# Substitutions in an antibody Fv directed at a RidA family protein

The target is a RidA family protein from Companilactobacillus. Its site consists mostly of loops, bordered by an N-terminal strand and part of a helix.

Target sequence: MQRIISNQAPDAIGPYIHATQFNNLIFTSGQIGLDPKTNKVVEGISNQSKQVMDNLASILETADSDLDHVLKATVYLSNMNNFQTFNKIYQNYFNDSYPARTAIEISKLPMDALIEIEMVAEIK

Starting Fv: VH: QVQLVQSGAEVKKPGSSVKVSCKASGYTKDGFRIEWVRQAPGQGLEWMGIIYADFEFTDYNQRFKGRVTITADESTSTAYMELSSLRSEDTAVYYCARKIYINDIEATLWGQGTLVTVSS VL: DIVMTQTPLSLSVTPGQPASISCRSSQSLSQSEGSTFLHWYLQKPGQSPQLLIYEGSNRASGVPDRFSGSGSGTDFTLKISRVEAEDVGVYYCMQSLERPATFGQGTKLEIK

A model of the two together, with the target as the first chain:
């Protein structure tokens, strides 16, 4: 099992790591819309969706992967009314095909974030 | 301008505790994240631990296991490092440090250092 | 803990001449592409440390371009193209890949 740490994603603030790799599979930690320089959650669902996807992309790149090699994305929203706004931003991060996806509403996320996403991917 | 100002020098007896403060002035909107590093006389630098105050999360060098406690008071922009069960080898200058970005270029702010002398 | 080993531990340099300091880590500080968890600090006499180079090769804010960092994996180098009197002090490499962060022993630079 390899440990993956990206210097372009927010610090792992807690007892976790950005991702682990087993064979050709990469399992990311859940990412919220945290700015990697300020460690603050960015304002609004649009900006948070972009920041989450950018954070995940950075982690995957460090592991010799990218968003086009994601097998499964799991999306946690604090309010399902945000789904359409999130979905519009999300779709722009993929070129050829979309990964399998689960999206659910939950009562609360860390730092009162609006969205959190975790991914399973394979190496390029 | 953001600065880190530490409390003054202290002389302590073995077995006692010391609590060093580190006040950040010139508020920023960045998260309150402080690291602690010490330097024994004529020696190199040794990382002690970190606090992410916004997340109520700390992490410590295991070498100090159970002896170091880092806390913060966000209302006063002050971090604290407490070292207990002091030994003569704990005599050192203790620094707080904070990573910042100036025009997207990394820099590190350091406190002026606090000399703690442990003498029997 | 990751052990950081610096060489040399002491340098005496004529002003205007280059200097080079090596740092070796007990395990790789580079991830696959781009991520490097190695940094360089300078502690001038009587002062707190200051960041010189972050993430292997990036100059910190306000650092002159005569300072450069290079290397990957376990082997890293700090170079000063032309040493000036103000460069006197102790240079430390530091790794941030795993906690505790660890420093090299330091390299003392003096002017001849």
């Amino acid at each position: 099992m390899q440990r993956i740490i990206s210097n372009q994603a927010p610090d792992a603030i807690g007892p976790y790591i950005h991702a682990t790799q087993f064979n050709n599979l990469i399992f990311t930690s859940g990412q919220i819309g945290l700015d990697p320089k300020t460690n603050k959650v960015v304002e609004g669902i649009s900006n948070q969706s972009k920041q989450v996807m950018d954070n995940l992309a950075s982690i995957l790149e460090t592991a010799d992967s990218d968003l086009d090699h994601v097998l499964k994305a799991t999306v946690y929203l604090s309010n399902m009314n945000n789904f359409q706004t999130f979905n519009k931003i999300y779709q722009n991060y993929f070129n050829d095909s979309y990964p399998a996806r689960t999206a659910i509403e939950i009562s609360k996320l860390p730092m009162d974030a609006l969205i959190e996403i975790e991914m399973v991917a394979e190496i390029k | 301008q953001v600065q880190l100002v530490q409390s003054g020098a202290e002389v302590k007896k073995p077995g006692s505790s010391v609590k060093v403060s580190c006040k950040a002035s010139g508020y920023t909107k960045d998260g309150f994240r402080i690291e602690w590093v010490r330097q024994a006389p004529g020696q190199g630098l040794e990382w002690m631990g970190i606090i992410y105050a916004d997340f109520e999360f700390t992490d410590y060098n295991q070498r100090f296991k159970g002896r170091v406690t880092i806390t913060a008071d966000e209302s006063t922009s002050t971090a604290y490092m407490e070292l207990s069960s002091l030994r003569s080898e704990d005599t050192a200058v203790y620094y707080c440090a904070r990573k910042i970005y100036i025009n997207d270029i990394e820099a590190t702010l350091w406190g002026q250092g606090t000399l703690v002398t442990v003498s029997s | 803990d990751i052990v950081m080993t610096q060489t040399p531990l002491s340098l005496s340099v004529t002003p205007g001449q280059p200097a080079s300091i090596s740092c070796r880590s007990s395990q790789s500080l580079s991830q696959s592409e781009g991520s490097t968890f190695l940094h360089w600090y300078l502690q001038k006499p009587g002062q707190s440390p200051q960041l010189l180079i972050y993430e292997g090769s990036n100059r910190a804010s306000g650092v002159p371009d005569r300072f450069s960092g290079s290397g990957s994996g376990t082997d890293f180098t700090l170079k000063i193209s032309r040493v000036e009197a103000e460069d006197v002090g102790v240079y430390y490499c530091m790794q941030s890949l795993e906690r505790p962060a660890t420093f090299g022993q330091g390299t003392k630079l003096e002017i001849k």

All structures and binding outcomes described here come from computation, not measurement. Binder residues carry H: (heavy chain) or L: (light chain), target residues have no prefix, and numbering is sequential along each chain.

Initially, the heavy chain covers the loops at D11–G14 and L34–K40, along with M111. The light chain meets R3, I5, N7 and the helix residue T62.

## 1. H:F57N

As a variant of the starting design, H:F57N is predicted to be a far weaker binder. The CDR-H2 phenylalanine lies against I13 and G14, a nonpolar surface that a small, polar asparagine probably covers poorly. The variant cannot be placed reliably, so its contacts are unknown. The starting design remains the incumbent.

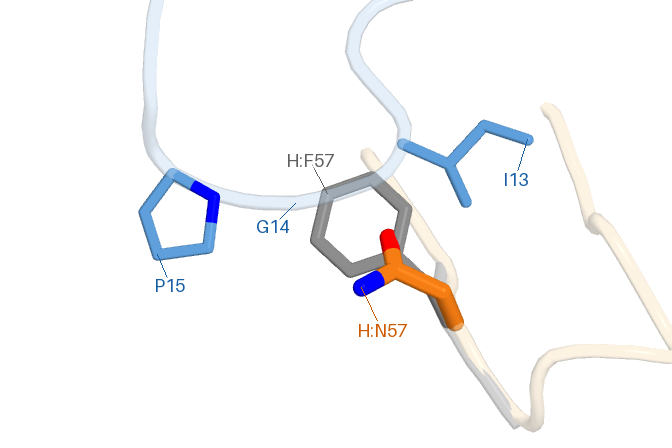
H:F57N is overlaid on the earlier pose, with the old side chain gray, the new one orange, and target residues I13, G14 and P15 blue. Here and below, any dashes link polar atoms that lie close in one sampled model; the text counts only contacts that most of the models share.

## 2. H:G31S and L:S35D

Carrying H:G31S and L:S35D, the binder is predicted to bind better than the incumbent. In CDR-H1, H:S31 keeps the backbone hydrogen bond with T38 and adds a bond to that residue's backbone. In CDR-L1, L:S35 only grazes the target, whereas L:D35 packs against N7 and hydrogen-bonds to T62. Either added polar contact could explain the gain, and both substitutions are carried forward.

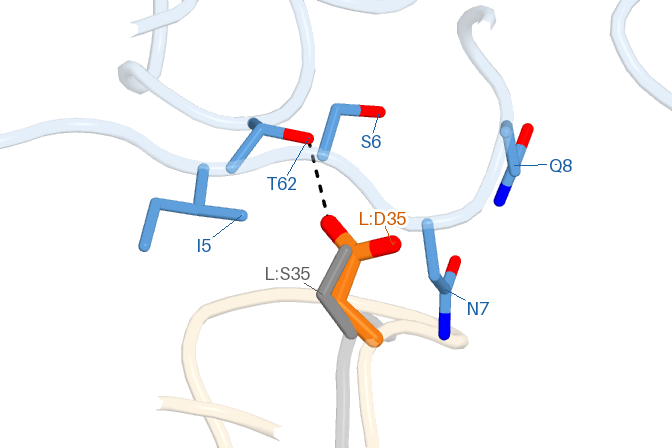
L:S35D is shown with I5–Q8 and T62.

## 3. H:A107R and L:T36I

In predicted binding, H:A107R with L:T36I makes the binder superior to the incumbent. Neither residue at H:107, in CDR-H3, contacts the target consistently. In CDR-L1, L:I36 forms a backbone hydrogen bond to N7, which threonine only brushes, while L:G34 loses its equivalent bond. This exchange does not clearly explain the gain. Both substitutions are kept.

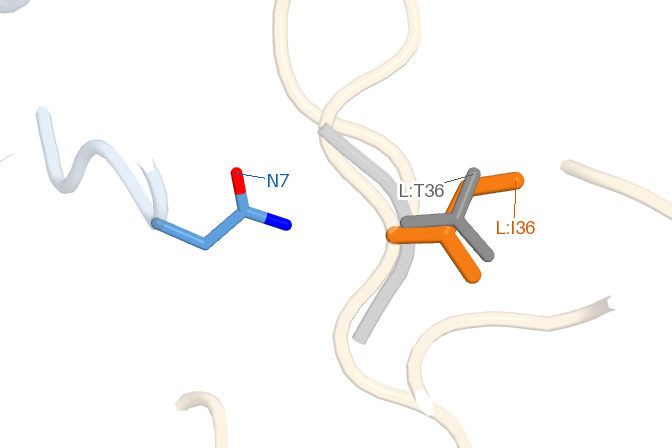
L:T36I is shown beside N7.

## 4. L:E98D

The L:E98D variant shows essentially unchanged binding in the model. Both acids form a salt bridge from CDR-L3 to R3, suggesting that this pairing tolerates a shorter side chain. The incumbent keeps L:E98.

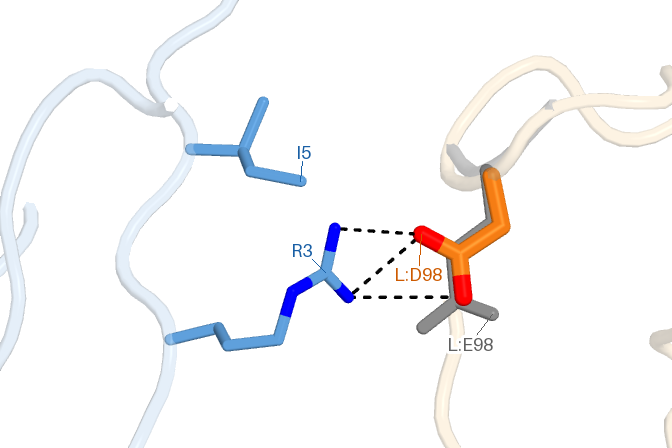
L:E98D is shown with R3 and I5.

## 5. H:F55V and L:I36M

For H:F55V with L:I36M, the computed binding outlook is likely negative. In CDR-H2, the incumbent's H:F55 spans I13, L34, N39 and M111, while valine reaches only I13 and M111. L:M36 preserves the backbone bond to N7. Elsewhere, H:F57 gains packing with P15 and L:G34 regains its bond to N7. Reduced hydrophobic coverage is a plausible cause, although the substitutions are not separated. Neither is kept.

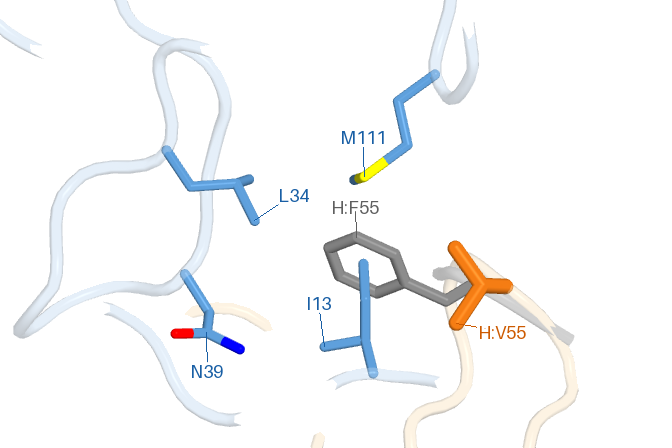
H:F55V is shown among I13, L34, N39 and M111.

## 6. L:E55H

All told, the L:E55H variant is expected to bind more weakly. This CDR-L2 histidine packs against N7, which the incumbent's glutamate scarcely reaches. However, the L:I36 bond to N7, the L:E98 salt bridge with R3 and the L:S32 packing against T62 disappear. The ring may nudge the light chain out of position, and the incumbent stands.

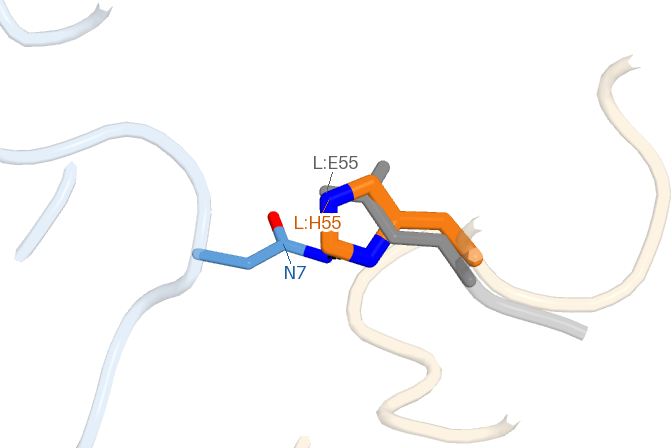
L:E55H is shown beside N7.

## 7. L:G34R

As a variant of the incumbent, L:G34R is predicted to be a stronger binder. The CDR-L1 glycine has no lasting target contact. Arginine forms a salt bridge with E61, packs against Q8 and E61, and hydrogen-bonds to S6, T62 and the S58 backbone. L:D35 also gains a bond to S6, while L:S32 loses its packing against T62. Arginine's length and charged, hydrogen-donating tip appear to let it bridge the target's loop and helix. The substitution is carried forward.

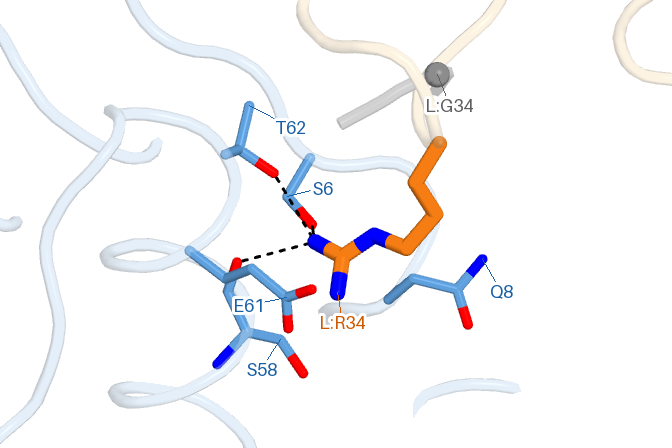
L:G34R is shown with S6, Q8, S58, E61 and T62.

## 8. H:Y101E and L:F37N

Carrying H:Y101E and L:F37N, the binder is predicted to bind far worse than the incumbent. In CDR-H3, H:E101 keeps the packing against K37 and adds a salt bridge, but H:D104 loses its own bridge to that lysine. In CDR-L1, L:F37 covers I5, S6 and N7, whereas asparagine only skims N7. The H:F55 contact with N39 and the L:R34 bond to S58 also go. The pair seemingly trades salt bridges while giving up aromatic packing, and it is discarded.

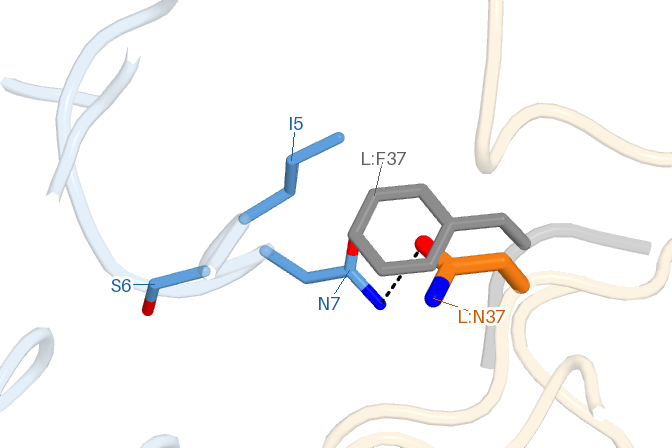
L:F37N is shown with I5, S6 and N7.

## 9. H:K99T

In modelled binding, H:K99T makes the binder inferior to the incumbent. The CDR-H3 lysine has only marginal contact with D11, yet the variant adopts a different pose, with threonine just reaching Q84. Direct contacts do not explain the loss, though the lysine may support the loop's shape. H:K99 stays.

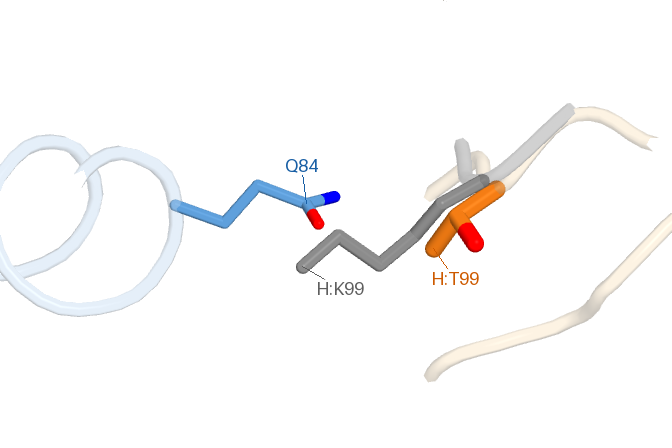
H:K99T is shown near Q84, with the earlier binder overlaid on the new pose.

## 10. L:R34S and L:D35N

The variant with L:R34S and L:D35N shows reduced binding in the prediction. Serine only brushes N7 and Q8, giving up arginine's hydrogen bonds and its salt bridge with E61. L:N35 retains aspartate's bonds to S6, T62 and the N7 backbone, but no longer packs against T62. The missing arginine is the likelier cause, although both changes may contribute. The incumbent stands.

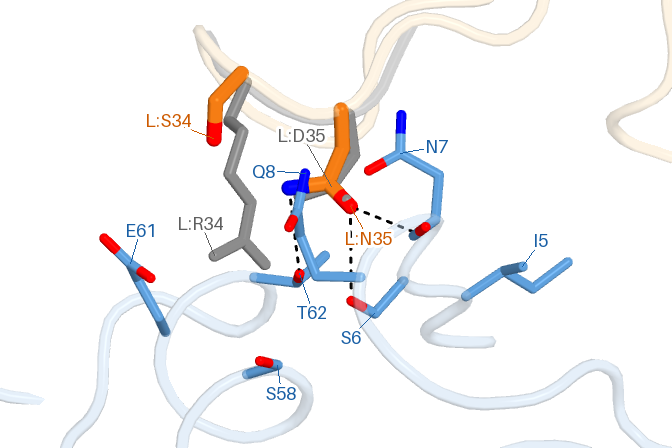
L:R34S and L:D35N are shown with I5–Q8, S58, E61 and T62.

## 11. L:R34G and L:E98Y

For L:R34G with L:E98Y, the predicted binding outlook is likely negative. Glycine removes the bridge between loop and helix, leaving a faint contact with N7. L:Y98 rests against R3 but cannot form glutamate's salt bridge. Reversing trial 7 could account for the decline by itself, so the tyrosine's effect is unresolved. Neither substitution is kept.

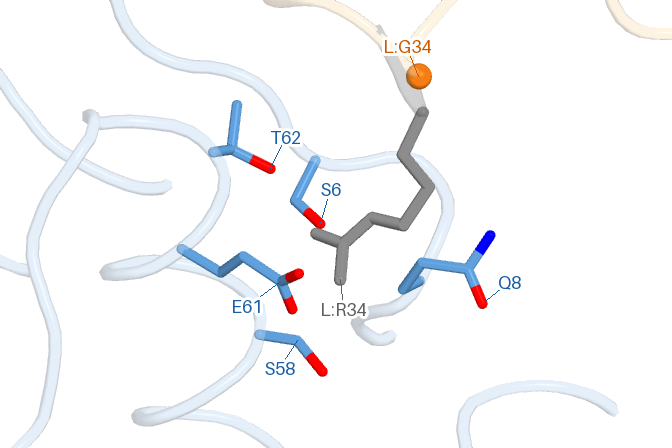
L:R34G is shown with S6, Q8, S58, E61 and T62.

## 12. H:K29I and H:Y52A

All told, the variant with H:K29I and H:Y52A is expected to bind more weakly. In CDR-H1, isoleucine loses the lysine's packing against T38. In CDR-H2, alanine still meets I13 but lacks the ring and hydroxyl with which tyrosine engages D11. The salt bridges from H:R33 to D11 and H:D54 to K40 vanish, as does H:F55 packing against N39. New contacts from H:R33 to I13 and N39, and from H:S31 to the N39 backbone, apparently do not compensate. The incumbent stands.

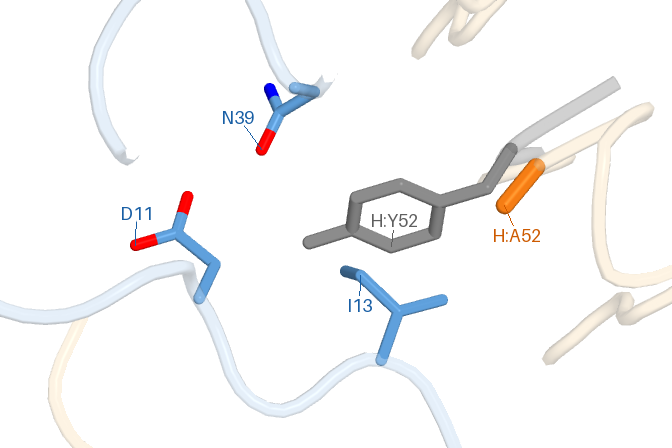
H:Y52A is shown with D11, I13 and N39.

## 13. L:Q31Y and L:R34G

As a variant of the incumbent, L:Q31Y with L:R34G is predicted to be a far weaker binder. In CDR-L1, L:Q31 packs against I5 and hydrogen-bonds to its backbone. The bulkier tyrosine instead bonds to the R3 backbone and lies against I4 and T62, while glycine again forfeits the arginine's network. The drop exceeds that in trial 11, hinting that tyrosine adds a cost in this combination. The pair is discarded.

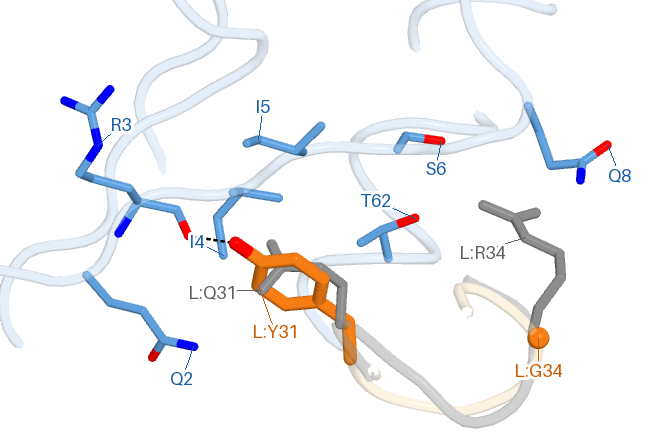
L:Q31Y and L:R34G are shown with Q2–S6, Q8 and T62.

## 14. H:K29S and L:R34G

Carrying H:K29S and L:R34G, the binder is computed to bind worse than the incumbent. Serine only grazes T38 and K40, although H:D30 takes over the packing against T38. The L:R34 network disappears, together with the L:D35 bond to S6, which suggests that arginine also helps position its neighbour. The serine's own effect is unclear, and neither substitution is kept.

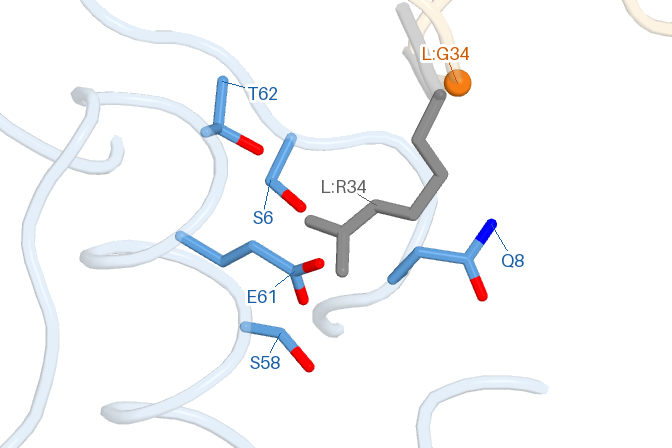
L:R34G is shown near S6, Q8, S58, E61 and T62.

## 15. H:D30Y and L:D35T

In predicted binding, H:D30Y with L:D35T makes the binder inferior to the incumbent. The CDR-H1 tyrosine packs against K37 and T38, which aspartate hardly reaches. L:T35 sits against S6, N7 and T62 without aspartate's hydrogen bonds. Also lost are the H:D54 salt bridge with K40 and the packing of H:F55 against N39 and L:R34 against Q8. The added packing seems a poor exchange for these contacts, and the incumbent stands.

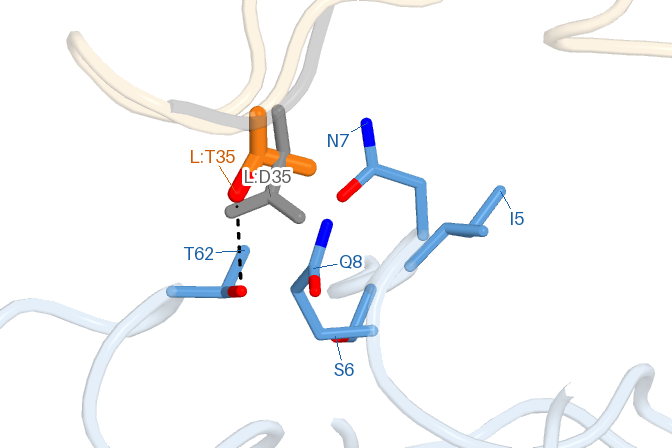
L:D35T is shown with I5–Q8 and T62.

## 16. H:F55E and L:F37Y

The variant with H:F55E and L:F37Y shows greatly reduced binding in the model. No reliable pose emerges, so only the old contacts offer clues. Glutamate would bring a charge to the hydrophobic patch of I13, L34 and M111, and tyrosine's hydroxyl might crowd the fit against I5–N7. Neither substitution is kept.

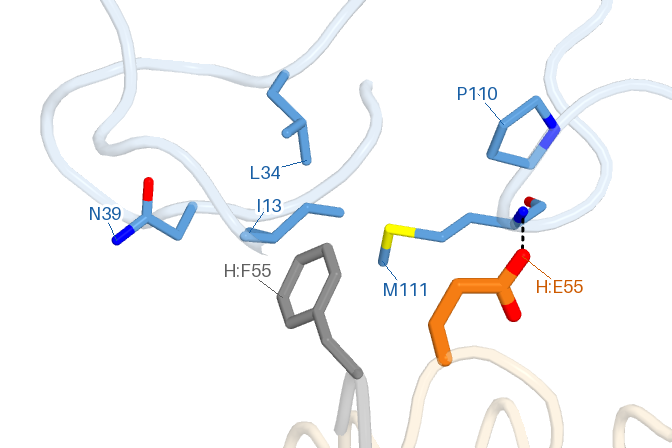
H:F55E is shown with I13, L34, N39, P110 and M111.

## The resulting design

The best design is the incumbent from trial 7, which carries H:G31S, H:A107R, L:G34R, L:S35D and L:T36I. It is predicted to bind far better than the starting Fv, and its interface is modelled with confidence.

Final Fv: VH: QVQLVQSGAEVKKPGSSVKVSCKASGYTKDSFRIEWVRQAPGQGLEWMGIIYADFEFTDYNQRFKGRVTITADESTSTAYMELSSLRSEDTAVYYCARKIYINDIERTLWGQGTLVTVSS VL: DIVMTQTPLSLSVTPGQPASISCRSSQSLSQSERDIFLHWYLQKPGQSPQLLIYEGSNRASGVPDRFSGSGSGTDFTLKISRVEAEDVGVYYCMQSLERPATFGQGTKLEIK

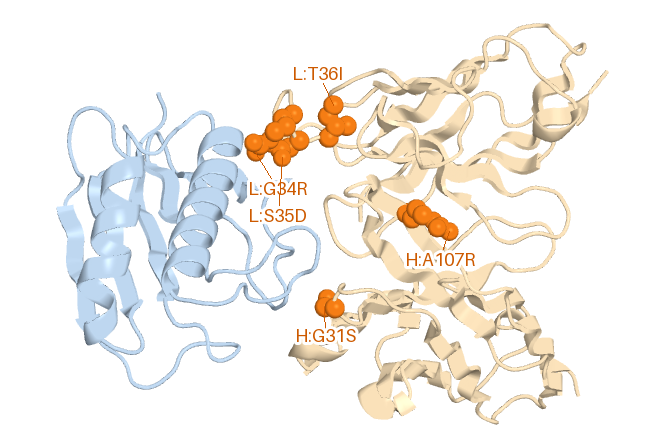
The final complex is shown with the target pale blue, the binder pale orange and the side chains that differ from the start as orange spheres.

## What this target wants from a binder

On the light chain, the predictions favor a polar CDR-L1 that joins the S6–Q8 loop to the S58–T62 helix. The clearest evidence is for a long, positive arginine at L:34, facing E61. Paired substitutions also point to a hydrogen-bonding aspartate at L:35, glutamine at L:31 and phenylalanine at L:37. Either acid serves at L:98, opposite R3.

On the heavy chain, they favor aromatic CDR-H2 residues around I13: phenylalanine at H:57 and, on paired evidence, phenylalanine at H:55 and tyrosine at H:52. Salt bridges from H:R33 to D11, H:D54 to K40 and H:D104 to K37 surround this patch, although none of these binder positions is tested directly.

The predictions disfavor small or polar replacements for these aromatic residues, short side chains at L:34, histidine at L:55 and threonine at H:99. A new local contact is best judged alongside whatever the rest of the interface loses.